A lysine projects from a helix of SdhE, an FAD assembly factor from Alphaproteobacteria, with a leucine one turn to one side and a tyrosine one turn to the other. This patch is the center of the site our nanobody is designed to cover.

The target sequence: MTEPIELKRKRLLYRSKYCGNKEMDLILGTFAERNLETLSELQLNRYDELIRTPDLDLYDWIIGRKPVPPEFDHDVMKLLQAFKFYVERSESY

The starting nanobody: QVQLVESGGGLVQAGGSLRLSCAASGRTSLIDLVGWFRQAPGKEREFVAVVNWKGGSTDYAHSVKGRFTISRDNAKNTVYLQMNSLKPEDTAVYYCAVVLDVKYEPPTVYWGQGTQVTVSS

The predicted pose of the binder on its target:
């Protein structure tokens, strides 16, 4: 059975806030709070795949330290990369 | 490998209350979310309420907000839906759903068989 979109959003919001790394929790948690309600179901599926990869490279892809693999170089990745600059601007140094 | 049994449905007059239960068994340690959905005859299944199993945060459909309350008893692996101020349009089969989420695997959703709620005018 396909996961209902309302459950998917609620699950992804919780997972984004508690992924286990302080920098990633802040970036993903803040992104999720501001964006998950407006993402299409396709975009939610793309986000879900990104945050459930076992590879710890997600941070390096978002900040541009490593190249994004072609399978993940989609609109949601670009939103995350753009969002990182927004989060840095919004917080006191 | 989660089994769900709903109970607590029935016939009630408008303005009345019912409490639905959803008892989970099996691999319950992996439960991430529990939700309630309902389906009236000839209509699509619609979202009613959801609770995060571990964090306890809740969300509701606009049509039931203020009248329905979802809660959980983790010791009993049971989720409740308290339904107050019932209206004839709340008449439906109510289903509970659980989502299991293991970090490196796709989520799995399990559904109960449903319990009938009928609200007479």
């Amino acid at each position: 059975m396909t996961e209902p979109i309302e459950l998917k959003r609620k699950r992804l919001l919780y997972r984004s806030k508690y992924c286990g790394n302080k920098e990633m929790d802040l970036i993903l948690g803040t992104f999720a709070e501001r964006n998950l309600e407006t993402l299409s179901e396709l975009q939610l599926n793309r986000y879900d795949e990104l945050i459930r990869t076992p590879d710890l490279d997600l941070y390096d892809w978002i900040i541009g330290r490593k190249p994004v693999p072609p399978e993940f170089d989609h609109d949601v990745m670009k939103l995350l990369q753009a969002f990182k600059f927004y989060v840095e601007r919004s917080e006191s140094y | 490998q989660v089994q769900l049994v709903e109970s607590g449905g029935g016939l009630v007059q408008a303005g009345g209350s019912l409490r639905l239960s959803c008892a989970a068994s099996g691999r319950t340690s992996l439960i991430d979310l529990v939700g309630w959905f309902r389906q009236a005859p000839g209509k699509e299944r619609e979202f009613v309420a959801v609770v995060n199993w571990k964090g306890g945060s809740t969300d509701y459909a606009h049509s039931v907000k203020g009248r329905f309350t979802i809660s959980r008893d983790n010791a009993k692996n049971t989720v409740y839906l308290q339904m107050n101020s019932l209206k004839p349009e709340d008449t439906a089969v109510y289903y509970c759903a659980v989502v299991l989420d293991v970090k490196y695997e796709p989520p799995t959703v399990y559904w109960g068989q449903g319990t009938q709620v009928t609200v007479s005018s």

Residues are numbered sequentially along each chain, not by an antibody scheme. The structures and outcomes here are all computed predictions, untested by experiment.

The lysine is K10, and its neighbors on the target are L7 and Y14. The nanobody's CDR1 and CDR2 loops lie over this helix, its framework covers the target's N-terminal end, and CDR3 reaches across to target R52. Each mutant is built on and compared with the baseline, the best design so far. Mutations always refer to the nanobody.

## L33F, K103E and P107N

L33 in CDR1 rests against target L7, K10 and R11. In CDR3, K103 grazes target R15 and C19, while P107 meets target E3 and R11. Changing them together is predicted to be strongly deleterious. The mutant has no reliable docked arrangement, so there are no new contacts to show which mutation is responsible.

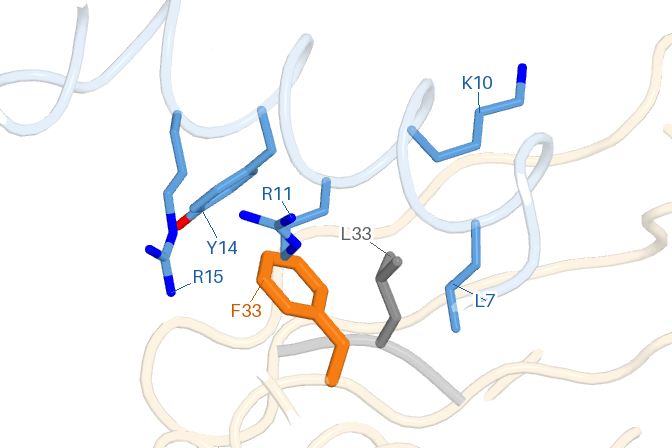
L33F beside target L7, K10, R11, Y14 and R15, with the old side chain in gray, the new one in orange and target residues in blue. Only one of the repeated predictions is pictured each time, with dashes for its possible hydrogen bonds; the text counts only contacts that most of the models share.

## P107T

Here only the proline lying against target E3 and R11 changes. The predicted effect is neutral, and the baseline stays. Threonine keeps those contacts and adds a hydrogen bond to target R52. That gain may be offset by the loss of proline's rigidity.

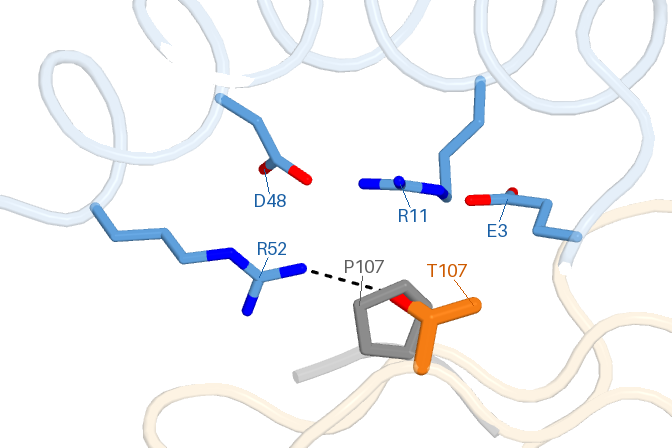
P107T with target E3, R11, D48 and R52.

## N52F, G55M and E105T

In CDR2, N52 sits against target K10 and Y14, and G55 just brushes that tyrosine. E105 in CDR3 makes a backbone hydrogen bond to target R52. This combination is predicted to be deleterious. Extra bulk in CDR2 could be the cause, but the mutant's placement is too uncertain to tell.

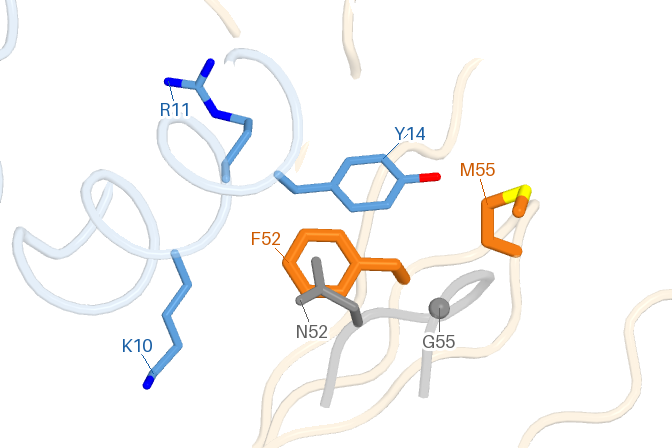
N52F and G55M near target K10, R11 and Y14.

## V99Q, E105W and V109H

These mutations all fall in CDR3, where V99 touches target L7, E105 bonds to target R52 and V109 touches target E3. The result is predicted to be strongly deleterious, and no convincing complex emerges. Replacing compact valines with larger, polar side chains may spoil the packing, though the tryptophan could also contribute.

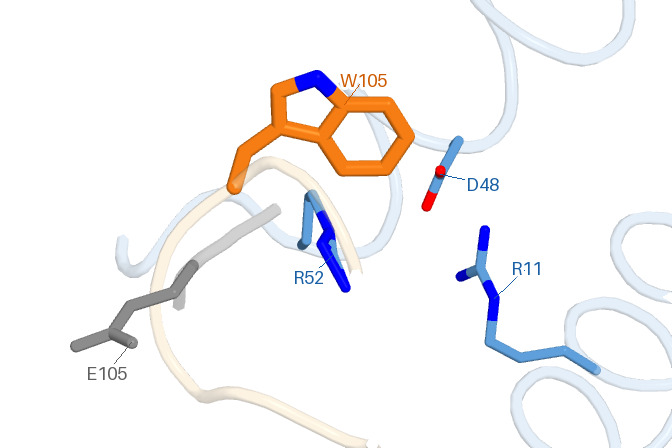
E105W, laid onto the earlier design's pose, with target R11, D48 and R52.

## T58I, V99T and K103R

T58 in CDR2 lightly touches target K10, V99 leans on target L7, and K103 skims target R15 and C19. The mutant is predicted to be deleterious, with no dependable binding geometry. Threonine resembles valine in shape but would put a hydroxyl beside the target's leucine, a plausible cost that this mutant does not isolate.

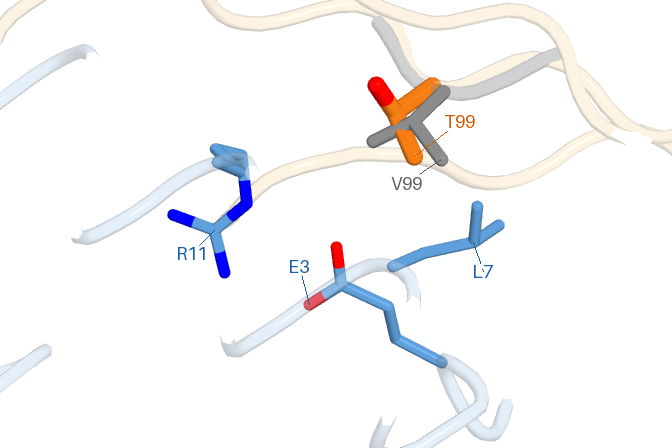
V99T with target E3, L7 and R11.

## D101S

D101 in CDR3 lies against target R11 and forms salt bridges with R11, R15 and R52. Swapping it for serine is predicted to be beneficial, and this mutant becomes the baseline.

S101 only grazes target R11, but nanobody D32 now settles against that arginine, and nanobody T58 gains a backbone hydrogen bond to target K10. Burying a carboxylate means stripping away its water, and the salt bridges may not have repaid that cost. The smaller serine may also let the other loops seat better.

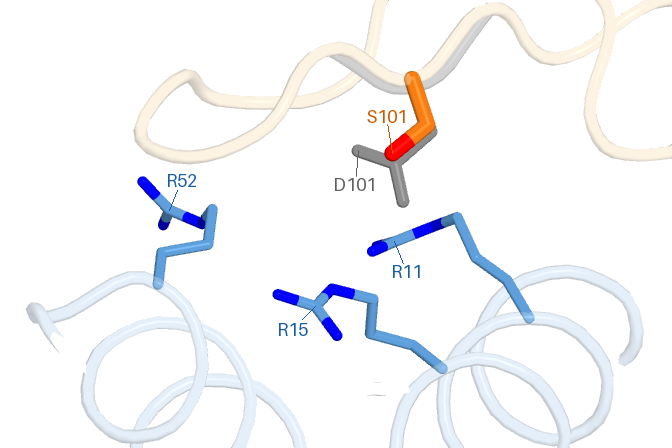
D101S among target R11, R15 and R52.

## S57I

S57 in CDR2 hydrogen-bonds to target K10. Isoleucine in its place is predicted to be deleterious. The new side chain rests on target Y14, and the hydrogen bond disappears. Nanobody N52 also loses its contact with target K10, while nanobody D59 gains one. The new packing apparently cannot replace what the small hydroxyl provides.

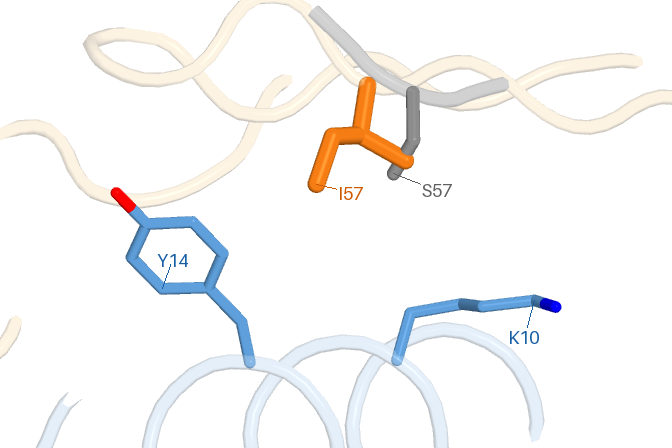
S57I with target K10 and Y14.

## S57Q

The same serine, bonded to target K10, now becomes glutamine, which is longer but still polar. Again the prediction is deleterious. Q57 also lies against target Y14. Nanobody D59 gains a salt bridge to target K10, but nanobody positions 52, 57 and 58 lose their interactions with that lysine. With greasy and polar replacements both falling short, serine's small size probably matters.

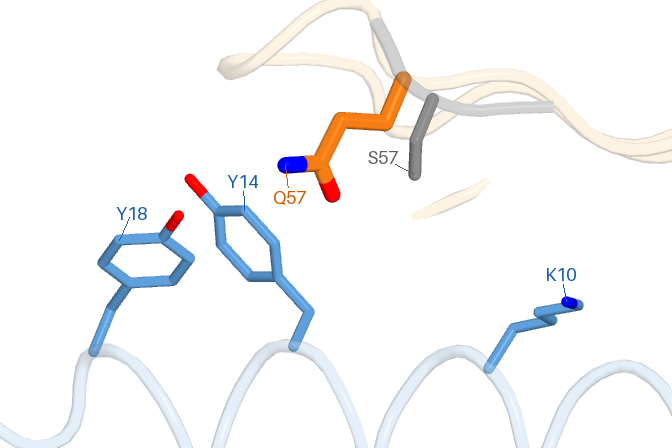
S57Q with target K10, Y14 and Y18.

## N52F

This time N52, which contacts target K10 and Y14, changes alone. The mutation is predicted to be deleterious.

The ring keeps those partners and reaches target R11. Nanobody F47 gains contact with target L7 and K10, and nanobody D59 forms a salt bridge with the lysine. However, nanobody L33 and V50 lose their hold on target K10, as does nanobody D32 on target R11. The ring seems to win its contacts by displacing better ones.

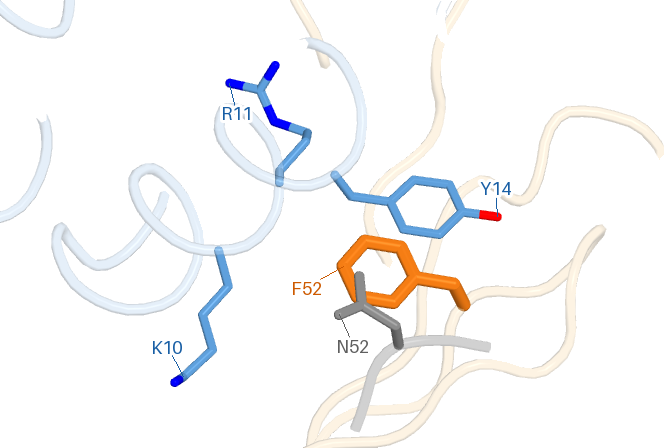
N52F with target K10, R11 and Y14.

## L33F, P106N and P107I

L33 sits against target L7, K10 and R11, while the CDR3 prolines P106 and P107 touch target R52 and R11, respectively. Replacing them is predicted to be strongly deleterious, and the complex cannot be placed with confidence. Phenylalanine may crowd the helix, or losing both prolines may loosen the loop.

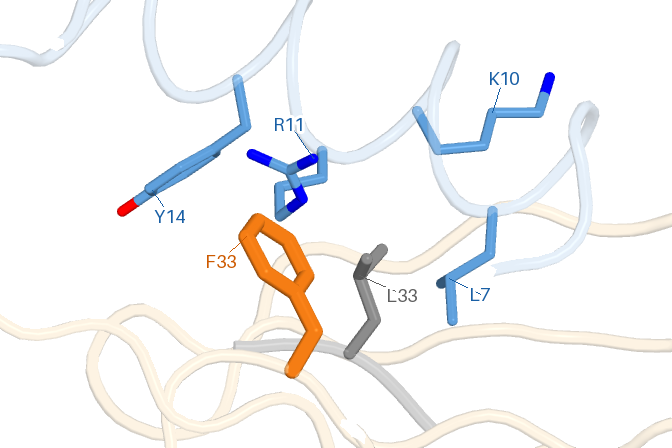
L33F with target L7, K10, R11 and Y14.

## L33V

The leucine facing target L7, K10 and R11 now loses a carbon. This is predicted to be beneficial, so L33V joins D101S in the baseline.

Valine keeps the same partners, and nanobody N52 gains a hydrogen bond to the backbone of target K10. A shorter hydrophobic side chain likely lets the neighboring loop fit the helix more closely. That would also agree with the poor showing of both mutants containing L33F.

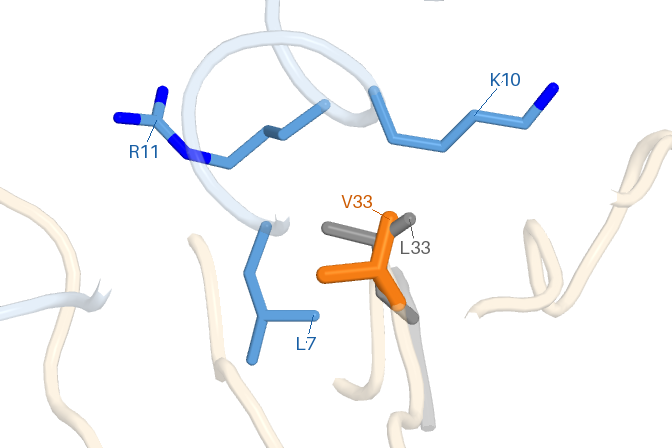
L33V with target L7, K10 and R11.

## S57I, T108S and V109A

S57 bonds to target K10, T108 has no lasting contact with the target, and V109 touches target E3. Together, the mutations are predicted to be strongly deleterious.

I57 merely rests against target K10, S108 still has no steady partner, and A109 touches target M1 and E3. Nanobody N52 loses its bond to the target backbone, and nanobody P106 leaves target R52. S57I is already unfavorable alone and probably explains part of the drop.

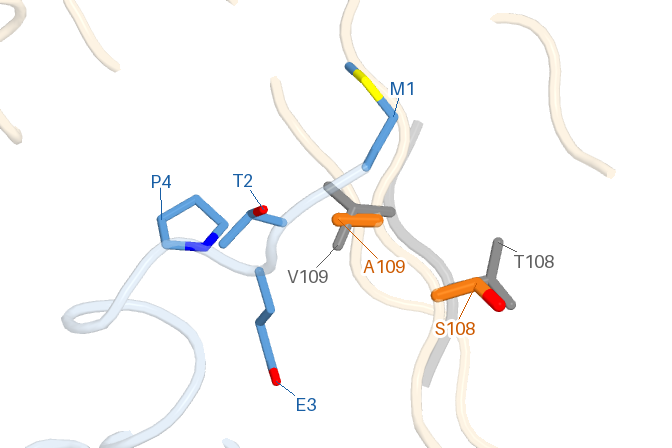
V109A and T108S near target M1, T2, E3 and P4.

## T58Q, A97W and E105Q

In this baseline, each of these residues makes only glancing contact: T58 with target K10, A97 with target L7 and E105 with target R52. The prediction is strongly deleterious, with no trustworthy pose. A97 lies at the base of CDR3, where tryptophan may not fit, although its effect cannot be separated from the others.

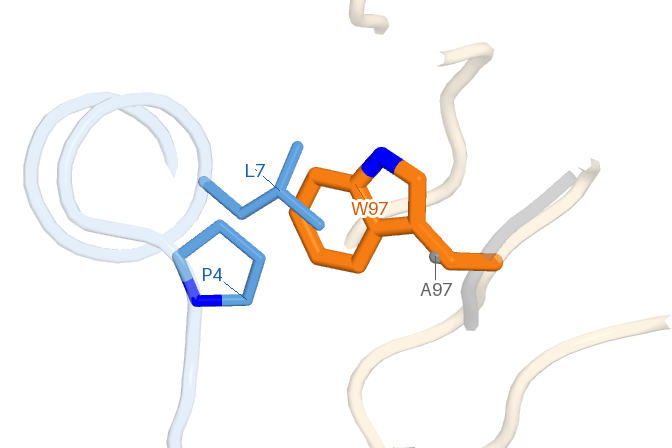
A97W, laid onto the earlier design's pose, with target P4 and L7.

## D59W

D59 in CDR2 forms a salt bridge with target K10 in the current baseline. Tryptophan here is predicted to be strongly deleterious, leaving the nanobody without a well-defined position. The mutation removes a negative charge beside the lysine and adds a large ring, and either could account for the loss.

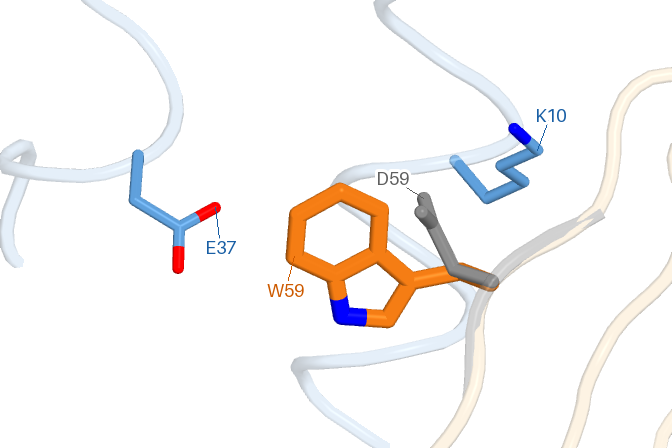
D59W, laid onto the earlier design's pose, with target K10 and E37.

## N52F with V33 in place

N52 now hydrogen-bonds to the backbone of target K10, besides lying against K10 and Y14. In this setting, phenylalanine is predicted to be strongly deleterious, and no reliable complex results. Its side chain cannot make that bond, and a closer fit may leave less room for the ring than before.

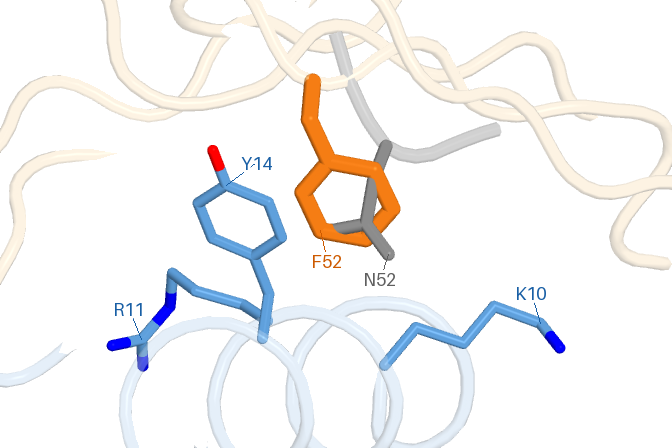
N52F beside target K10, R11 and Y14.

## G55Y, T58S and V102T

G55 and T58 in CDR2 brush target Y14 and K10, respectively, and V102 in CDR3 just reaches target R15. The combination is predicted to be beneficial and is carried forward.

Y55 lies against target Y14 and Y18, while S58 and T102 remain marginal contacts. Nanobody S57 now touches and hydrogen-bonds to target Y14, and nanobody K103 bonds to the backbone of target I51. In exchange, nanobody N52 gives up its bond to the target backbone, and nanobody Y104 leaves target T53. Aromatic packing is an appealing explanation, but G55Y is never tried alone.

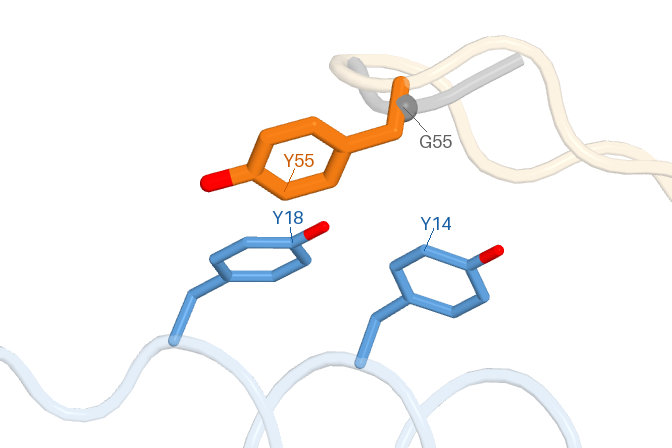
G55Y with target Y14 and Y18.

## What this target wants

The best design overall carries L33V, G55Y, T58S, D101S and V102T. It is predicted to be far better than the start, with a confidently modelled interface.

The final sequence: QVQLVESGGGLVQAGGSLRLSCAASGRTSLIDVVGWFRQAPGKEREFVAVVNWKYGSSDYAHSVKGRFTISRDNAKNTVYLQMNSLKPEDTAVYYCAVVLSTKYEPPTVYWGQGTQVTVSS

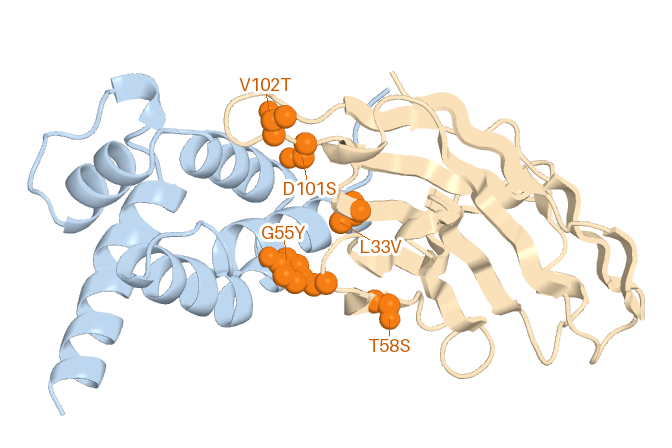
The whole final complex, with the target in pale blue, the nanobody in pale orange and side chains that differ from the start as orange spheres.

The predictions favor compact hydrophobic side chains over target L7, supplied by nanobody V33, V50 and V99. The framework aromatics F37, F47 and W111 cover the target's N-terminal end, though no mutant tests them. Around target K10 and Y14, the preference is for short polar residues: nanobody N52, S57 and the negatively charged D59. There appears to be room for a ring at nanobody position 55, facing target Y14 and Y18.

At nanobody position 101, serine is favored over aspartate despite the nearby arginines. In the final model it hydrogen-bonds to target R15, while nanobody D32 pairs with that arginine and nanobody K103 pairs with target D55.

The predictions most clearly disfavor added bulk at nanobody positions 52, 57 and 59. Rings at 33 or 97 and polar residues at 99 also look risky, though that evidence comes only from combined mutations. Overall, the models favor small, well-matched side chains at the center of this site and large ones at its rim.